# Side chain choices in a minibinder for a WXG100 protein

A phenylalanine on a loop marks one end of a long, mostly helical binding site. It belongs to our target, a WXG100 family type VII secretion target from Mycobacteriaceae, shown here as a sequence that may be only one domain of the protein.

Target: MSLIEYNVPMIQDCAQQIAACKTLTAEVAAEANKLKALTETSFQGGGGDGFRENYTRAITMVDALSGKLNEAETALLTGADGMVAKDASIKAQYV

Starting minibinder, 85 residues: MNFYERVAERVRRLPTTGLAGRVRAILEFGLAEAARTRRRIRRTRRNERRATDRGLRRGLRALRRIQEDQLELVDTLIGAREAKL

This is the structural model for those sequences.
Amino acid sequence: MSLIEYNVPMIQDCAQQIAACKTLTAEVAAEANKLKALTETSFQGGGGDGFRENYTRAITMVDALSGKLNEAETALLTGADGMVAKDASIKAQYV
Amino acid sequence: MNFYERVAERVRRLPTTGLAGRVRAILEFGLAEAARTRRRIRRTRRNERRATDRGLRRGLRALRRIQEDQLELVDTLIGAREAKL
């Protein structure tokens, strides 16, 4: 069994988890914006400050995570390409 | 009682309608996603231990770190609420 064939289930799972992370990041951004809307229209005065800090921090973290997700996807694809190249090199040794 | 259990108990006491109901729904979303993210971190950690390729392990480690950051993000959405709950 080749390196790529042996590791395919983990590669597929990792790709699915990256997709799930992208979805969750977008959903958290949406929920943070809902908090923003609620606190701007319904919590006049001091009652909204705790919510404002929560959504502000969440929005900042969303931006940082988008870059990290791209890096993780690149690392996964690089690892998969390396396994393909290694399998090809091993196969080329047999005549 | 752990942090998530305390938050969950407080959320159940919130009204289901009006402004409080909207806040409750956001917190319920956060609690559910925190639980799912903790399960995903465990799954990724297991895959790190099982992976035989160095490049794959590096990618899985990067994914786990992102999942840990996402847990912190979700915890931030619900966790600053503990002082108000």

Nothing here has been measured at the bench; structures and binding outcomes alike are computed. The binder meets the target mainly through its second and third helices. Each design edits the current lead, meaning the best binder so far, and its edits carry forward only if it takes over that role.

1. Does K84H give the target a stronger partner than the starting binder? No, the prediction is an equivalent one, so K84 stays. This lysine, near the end of helix 3, only grazes target D49 and G50, and histidine finds no lasting contact. There seems to be little to lose in the swap, and nothing gained.

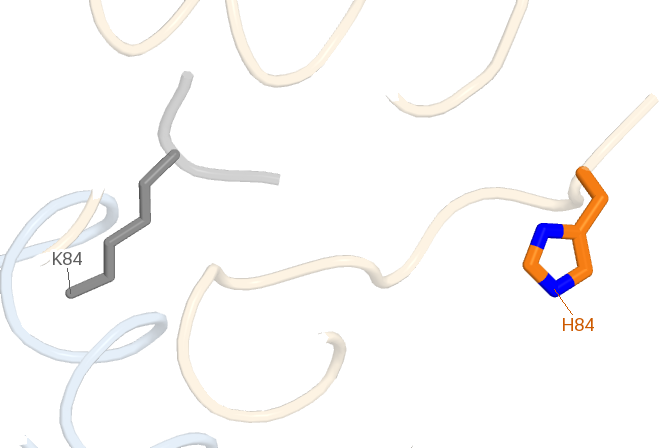
K84H, with the old binder laid onto the new pose, the old side chain gray and the new one orange; target residues, blue in close-ups, are too distant to appear here. Dashes in these pictures mark polar contacts in a single prediction; the text counts only contacts that most of the models share.

2. Does F29L leave binding unchanged? No, predicted binding goes down. On helix 2, F29 rests against target E27, V28 and E31, and with leucine there the binder cannot be placed reliably. The broad ring probably covers the valine and the glutamates' carbon stems better than a smaller side chain can.

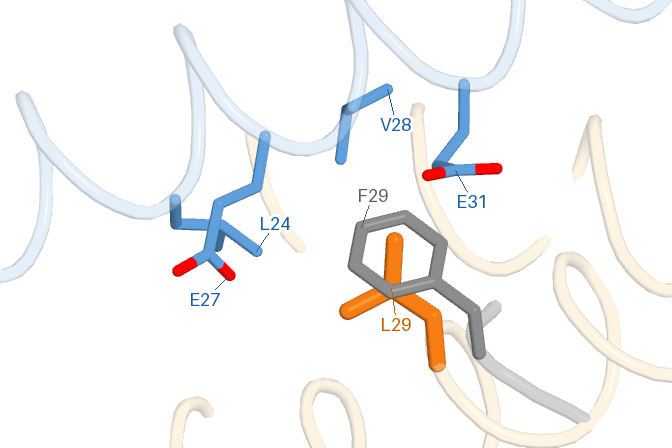
F29L beside target L24, E27, V28 and E31.

3. Could T37V weaken the interaction? Unlikely; it is expected to stay similar, and the edit is not kept. T37, on helix 2, only brushes target L24, so replacing its hydroxyl with a methyl may matter little. The variant's pose is uncertain, however.

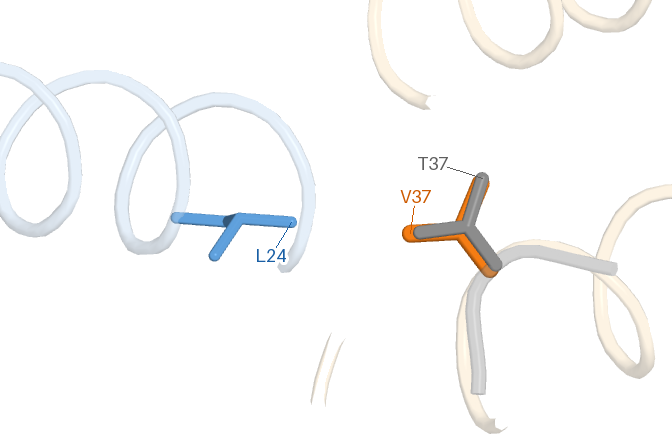
T37V beside target L24.

4. Is I26T better, worse or a tie? Better, by prediction, and it becomes the current lead. On helix 2, isoleucine lies against target E31, K34 and L35. Threonine keeps the L35 contact and hydrogen bonds to E31, which plausibly suits this partly polar patch. Elsewhere, binder T76 gains target M61, while binder L19 loses target S42.

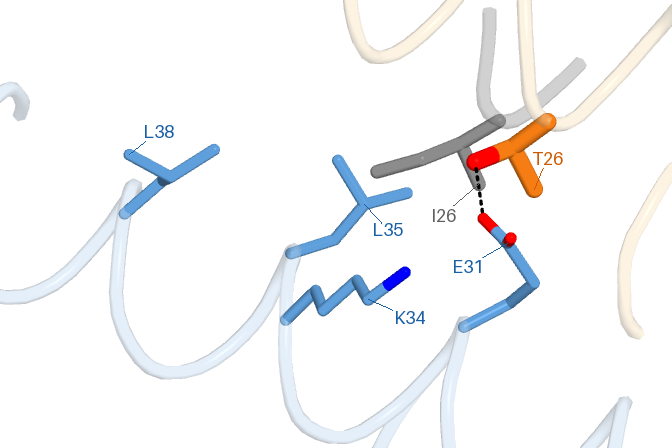
I26T with target E31, K34, L35 and L38.

5. Would L73W count as affinity maturation? No, it is predicted to erode affinity. L73, on helix 3, nestles among target V28, A58, M61, V62 and L65. Tryptophan may be too bulky for this hydrophobic pocket, though there is no dependable pose to confirm it.

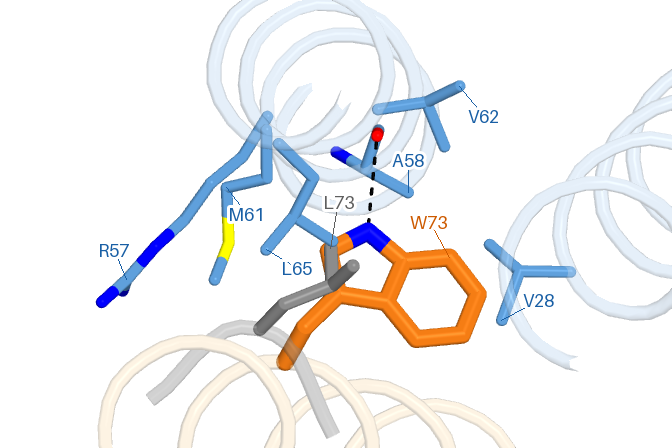
L73W among target V28, R57, A58, M61, V62 and L65.

6. Does T26F make the binder bind better? No, computed binding stays about the same, so T26 remains. Phenylalanine gives up the hydrogen bond but lies against target E31, L35 and Y55, while helix 3 gains some contacts and sheds others. The added nonpolar surface may roughly repay the lost bond.

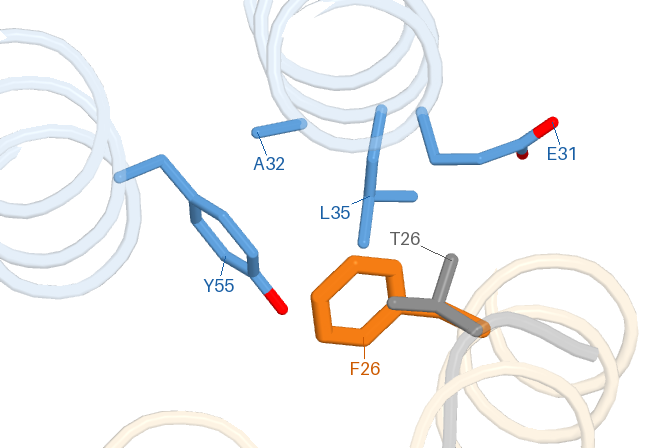
T26F with target E31, A32, L35 and Y55.

7. Does V74K offer the target a stronger partner than the current lead? No, a weaker one is predicted. V74, on helix 3, touches target L24, and the lysine variant has no trustworthy pose. A long, charged side chain is probably costly to fit beside that leucine.

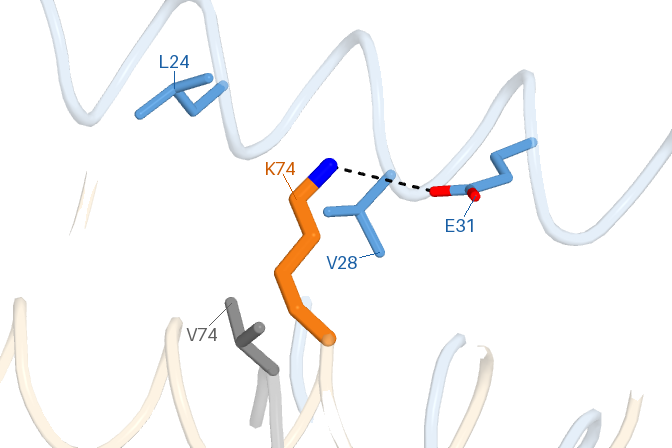
V74K with target L24, V28 and E31.

8. Is binding unchanged by Q70L? No, it is predicted to fall steeply. From helix 3, Q70 hydrogen bonds to target T25 and the backbone of C21, while fitting against target C21, L24 and L65. The leucine variant's placement is unresolved, but its side chain cannot form those bonds, which likely help hold the helices in register.

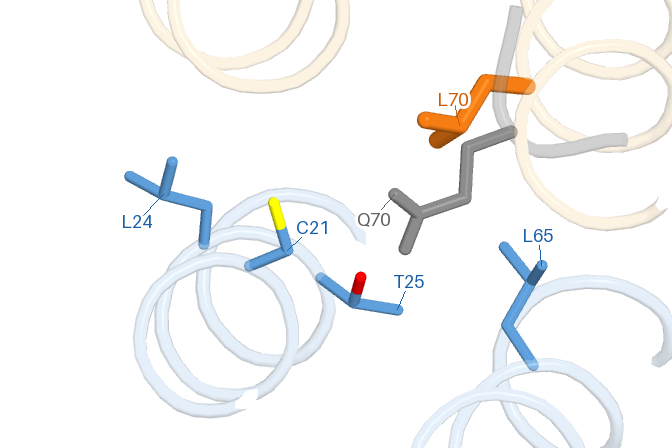
Q70L with target C21, L24, T25 and L65.

9. Could R22K loosen the interaction? Unlikely; modelled binding stays similar, and R22 is retained. Both side chains reach from helix 2 to target L38, and both are positive. Lysine avoids arginine's close approach to the like-charged target K34, and binder A80 gains target Y55, without apparent benefit.

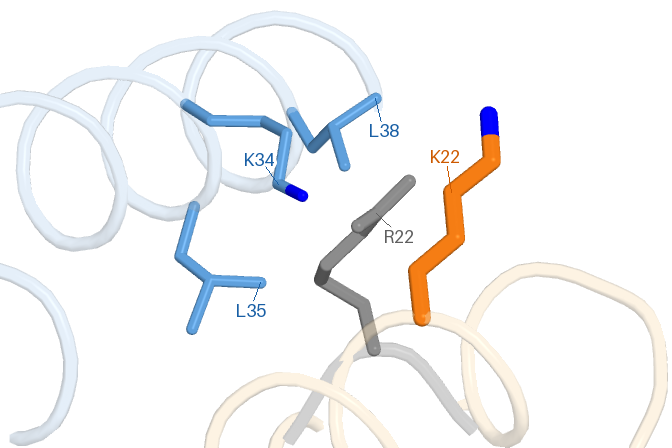
R22K with target K34, L35 and L38.

10. Does L73H rate as better, worse or a tie? Far worse, in the prediction. Leucine fills the hydrophobic pocket between target V28 and L65, whereas histidine yields no reliable pose. Burying a polar ring without hydrogen bonding partners is a likely penalty.

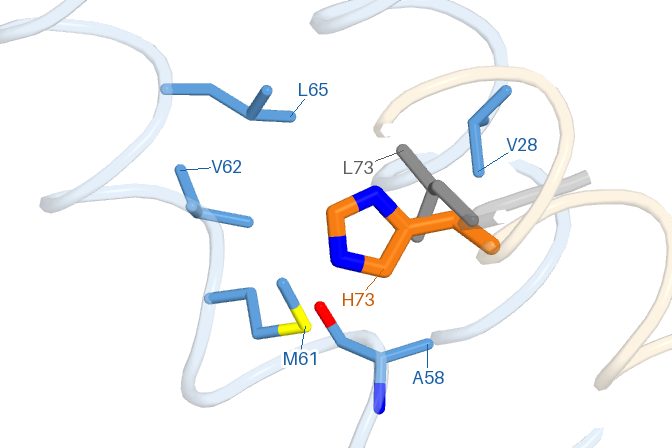
L73H among target V28, A58, M61, V62 and L65.

11. Would L19P mature affinity? Yes, computed affinity improves, making this the current lead. Near the start of helix 2, leucine touches target T39 and F43; proline meets target L38 instead, and binder Q70 loses target L65. These contacts do not explain the gain. Proline often suits a helix's first turn and may steady this one.

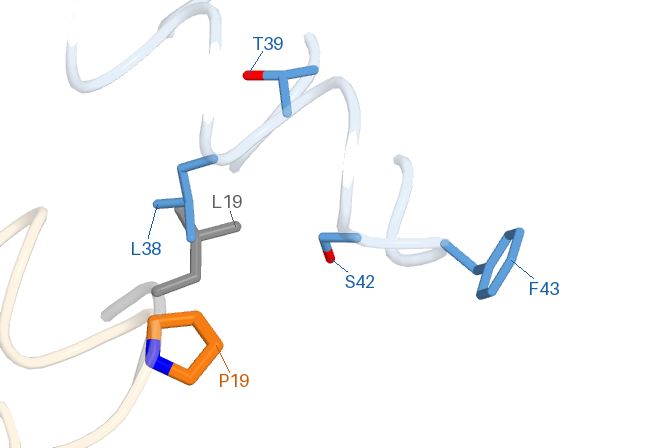
L19P with target L38, T39, S42 and F43.

12. Does N47G help the binder hold its target? No, it is predicted to bind far worse. Late in helix 2, N47 leans on target M10 and hydrogen bonds to target D13. The glycine variant cannot be positioned with confidence. Glycine has no side chain for either contact and may also loosen the helix.

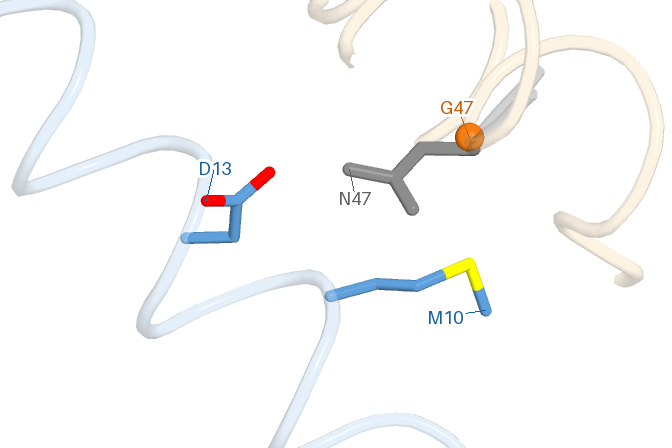
N47G with target M10 and D13.

13. Does Q67A make a stronger partner for the target? No, the modelled partner is weaker. Q67, on helix 3, only skims target Q17 and C21, and alanine makes no steady contact. Other contacts shift both ways: binder T44 gains a hydrogen bond to target Q17, for instance, while binder L77 and L85 lose target A32 and F51, respectively. No single change clearly explains the drop.

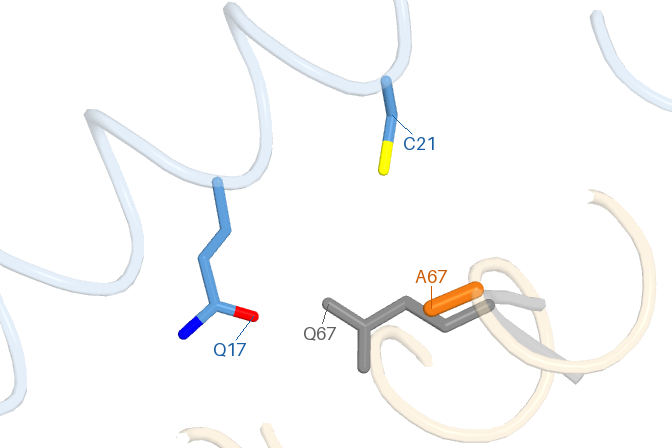
Q67A with target Q17 and C21.

14. Does R22E/K84L leave binding where it is? No, predicted binding goes up, and both edits enter the current lead. Where K84 has no steady partner, leucine settles against target L35, T39 and F51. Binder E22 touches target L38 more faintly than arginine does, though its negative charge may suit the nearby target K34. Helix 3 gains further contacts, while the binder's loop loses a hydrogen bond and a salt bridge. The new hydrophobic packing is an appealing explanation, but neither edit is tested alone, so the credit belongs to the pair.

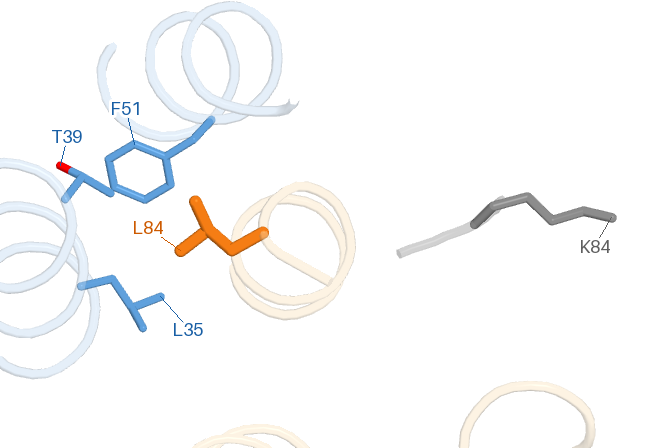
K84L with target L35, T39 and F51, the old binder laid onto the new pose.

15. Could L73Y weaken the interaction? Yes, a large loss is predicted, with no credible pose to replace leucine's fit against target V28, M61 and their neighbors. Tyrosine and histidine both fall further behind their leads than the larger tryptophan does, so size alone seems insufficient as an explanation. The pocket probably disfavors both ring shape and polarity.

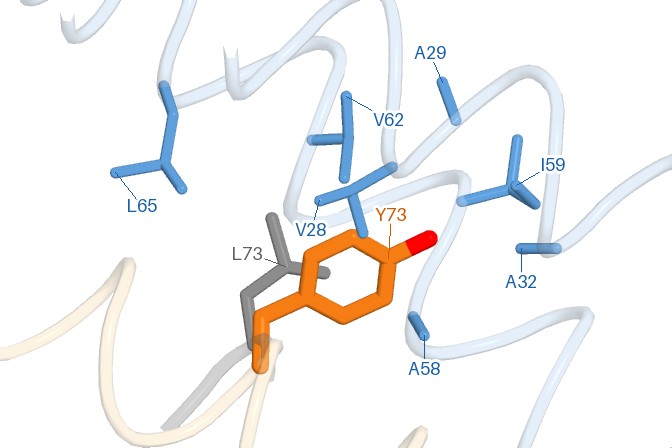
L73Y among target V28, A29, A32, A58, I59, V62 and L65.

16. Is G59H better, worse or a tie? Better, as computed, and it takes over as the current lead. Glycine at this point in helix 3 has no lasting target contact, while histidine reaches target A75 and L76. Binder R40 also gains a hydrogen bond to target Q17, though binder T52 and V74 lose contacts. Histidine may both cover unused surface and favor the helix more than glycine does.

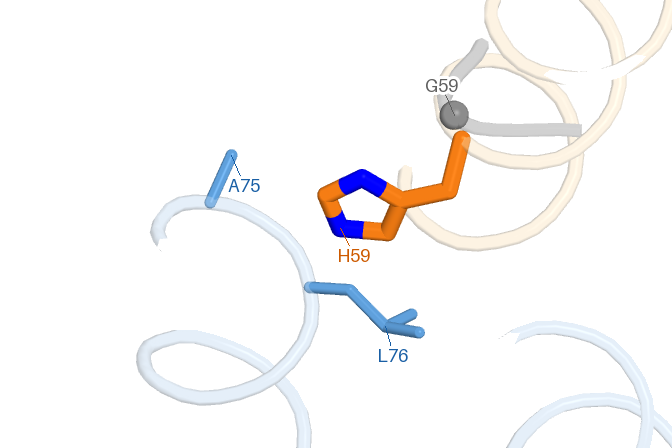
G59H with target A75 and L76.

17. Would T26I be an affinity-maturing edit? Yes, predicted affinity rises, and isoleucine returns to the current lead. It trades the hydrogen bond for packing against target E31, K34 and L35. Binder P19 now reaches target S42 and F43, although binder L84 loses target F51. This reverses design 4, yet both steps are favored, which suggests that the intervening edits alter what position 26 prefers.

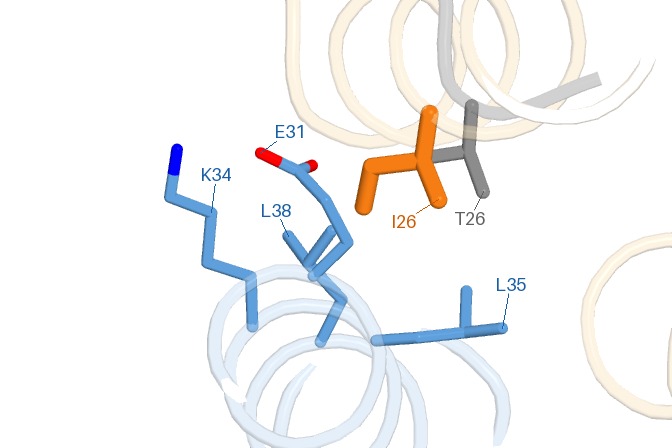
T26I with target E31, K34, L35 and L38.

18. Does A62N improve binding? No, it is expected to stay about the same, so A62 remains. The alanine, on helix 3, has no regular target partner, and asparagine only just reaches target A72. The position is probably too peripheral for this swap to matter.

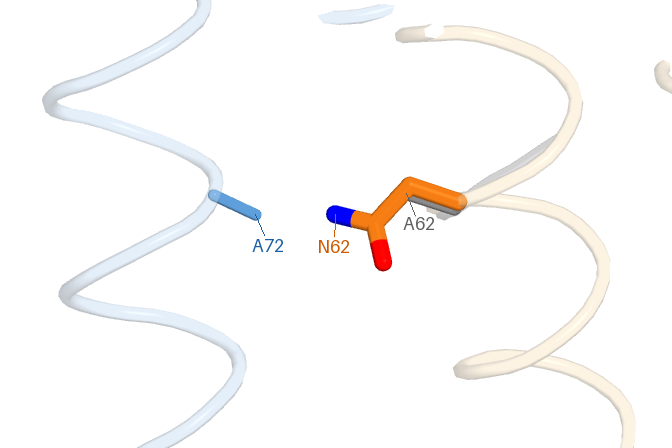
A62N beside target A72.

19. Does R81A give the target a stronger partner? Yes, a stronger one is predicted, and the edit is kept. Arginine makes no steady contact from this spot on helix 3, whereas alanine tucks against target L35. Binder Q70, E72 and L84 pick up target L65, R57 and F51, respectively, while helix 2 gives up some contact. The small side chain may let helix 3 sit closer.

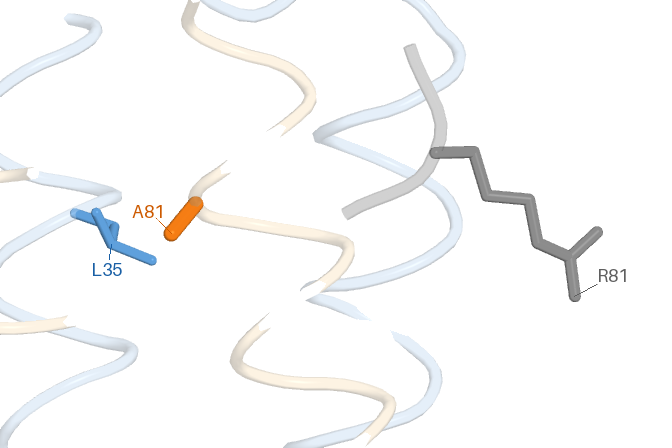
R81A beside target L35, the old binder laid onto the new pose.

The best design overall is design 19, which carries L19P/R22E/G59H/R81A/K84L. It is predicted to bind far better than the start, and its interface is modelled with confidence.

Final sequence: MNFYERVAERVRRLPTTGPAGEVRAILEFGLAEAARTRRRIRRTRRNERRATDRGLRRHLRALRRIQEDQLELVDTLIGAAEALL

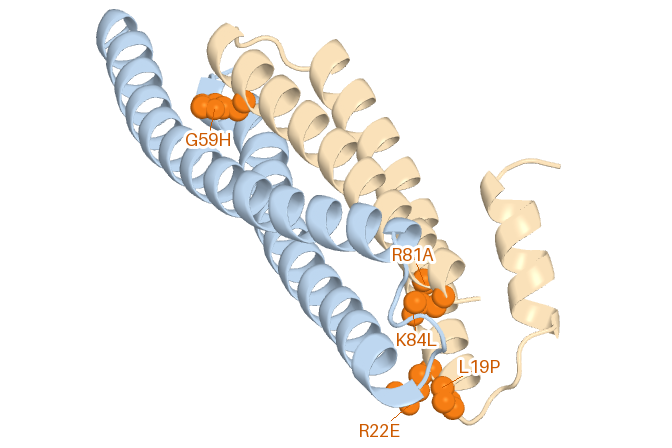
The whole final complex, with the target pale blue, the binder pale orange and the side chains that differ from the start as orange spheres.

What does this target want from a binder? The predictions favor a hydrophobic core with well-placed polar anchors. Binder position 73 wants leucine for the pocket around target V28, M61 and L65, position 29 prefers phenylalanine to leucine, and position 74 prefers valine to lysine. Binder Q70 and N47 supply hydrogen bonds, the first to target C21 and T25, the second to target D13. Binder Q67 is worth keeping despite its faint contacts. The final model also has salt bridges from binder R43, D69 and E72 to target D13, K68 and R57, though no edit tests them.

Around that core, the predictions favor proline at binder position 19, histidine at 59, alanine at 81, and leucine at 84 paired with glutamate at 22. P19 and L84 both end up against F43, the target's loop phenylalanine. Binder position 26 appears to depend on its surroundings, with isoleucine preferred in the final setting. Above all, the predictions argue against putting a ring at 73 or stripping the hydrogen bonding side chains from 47 and 70.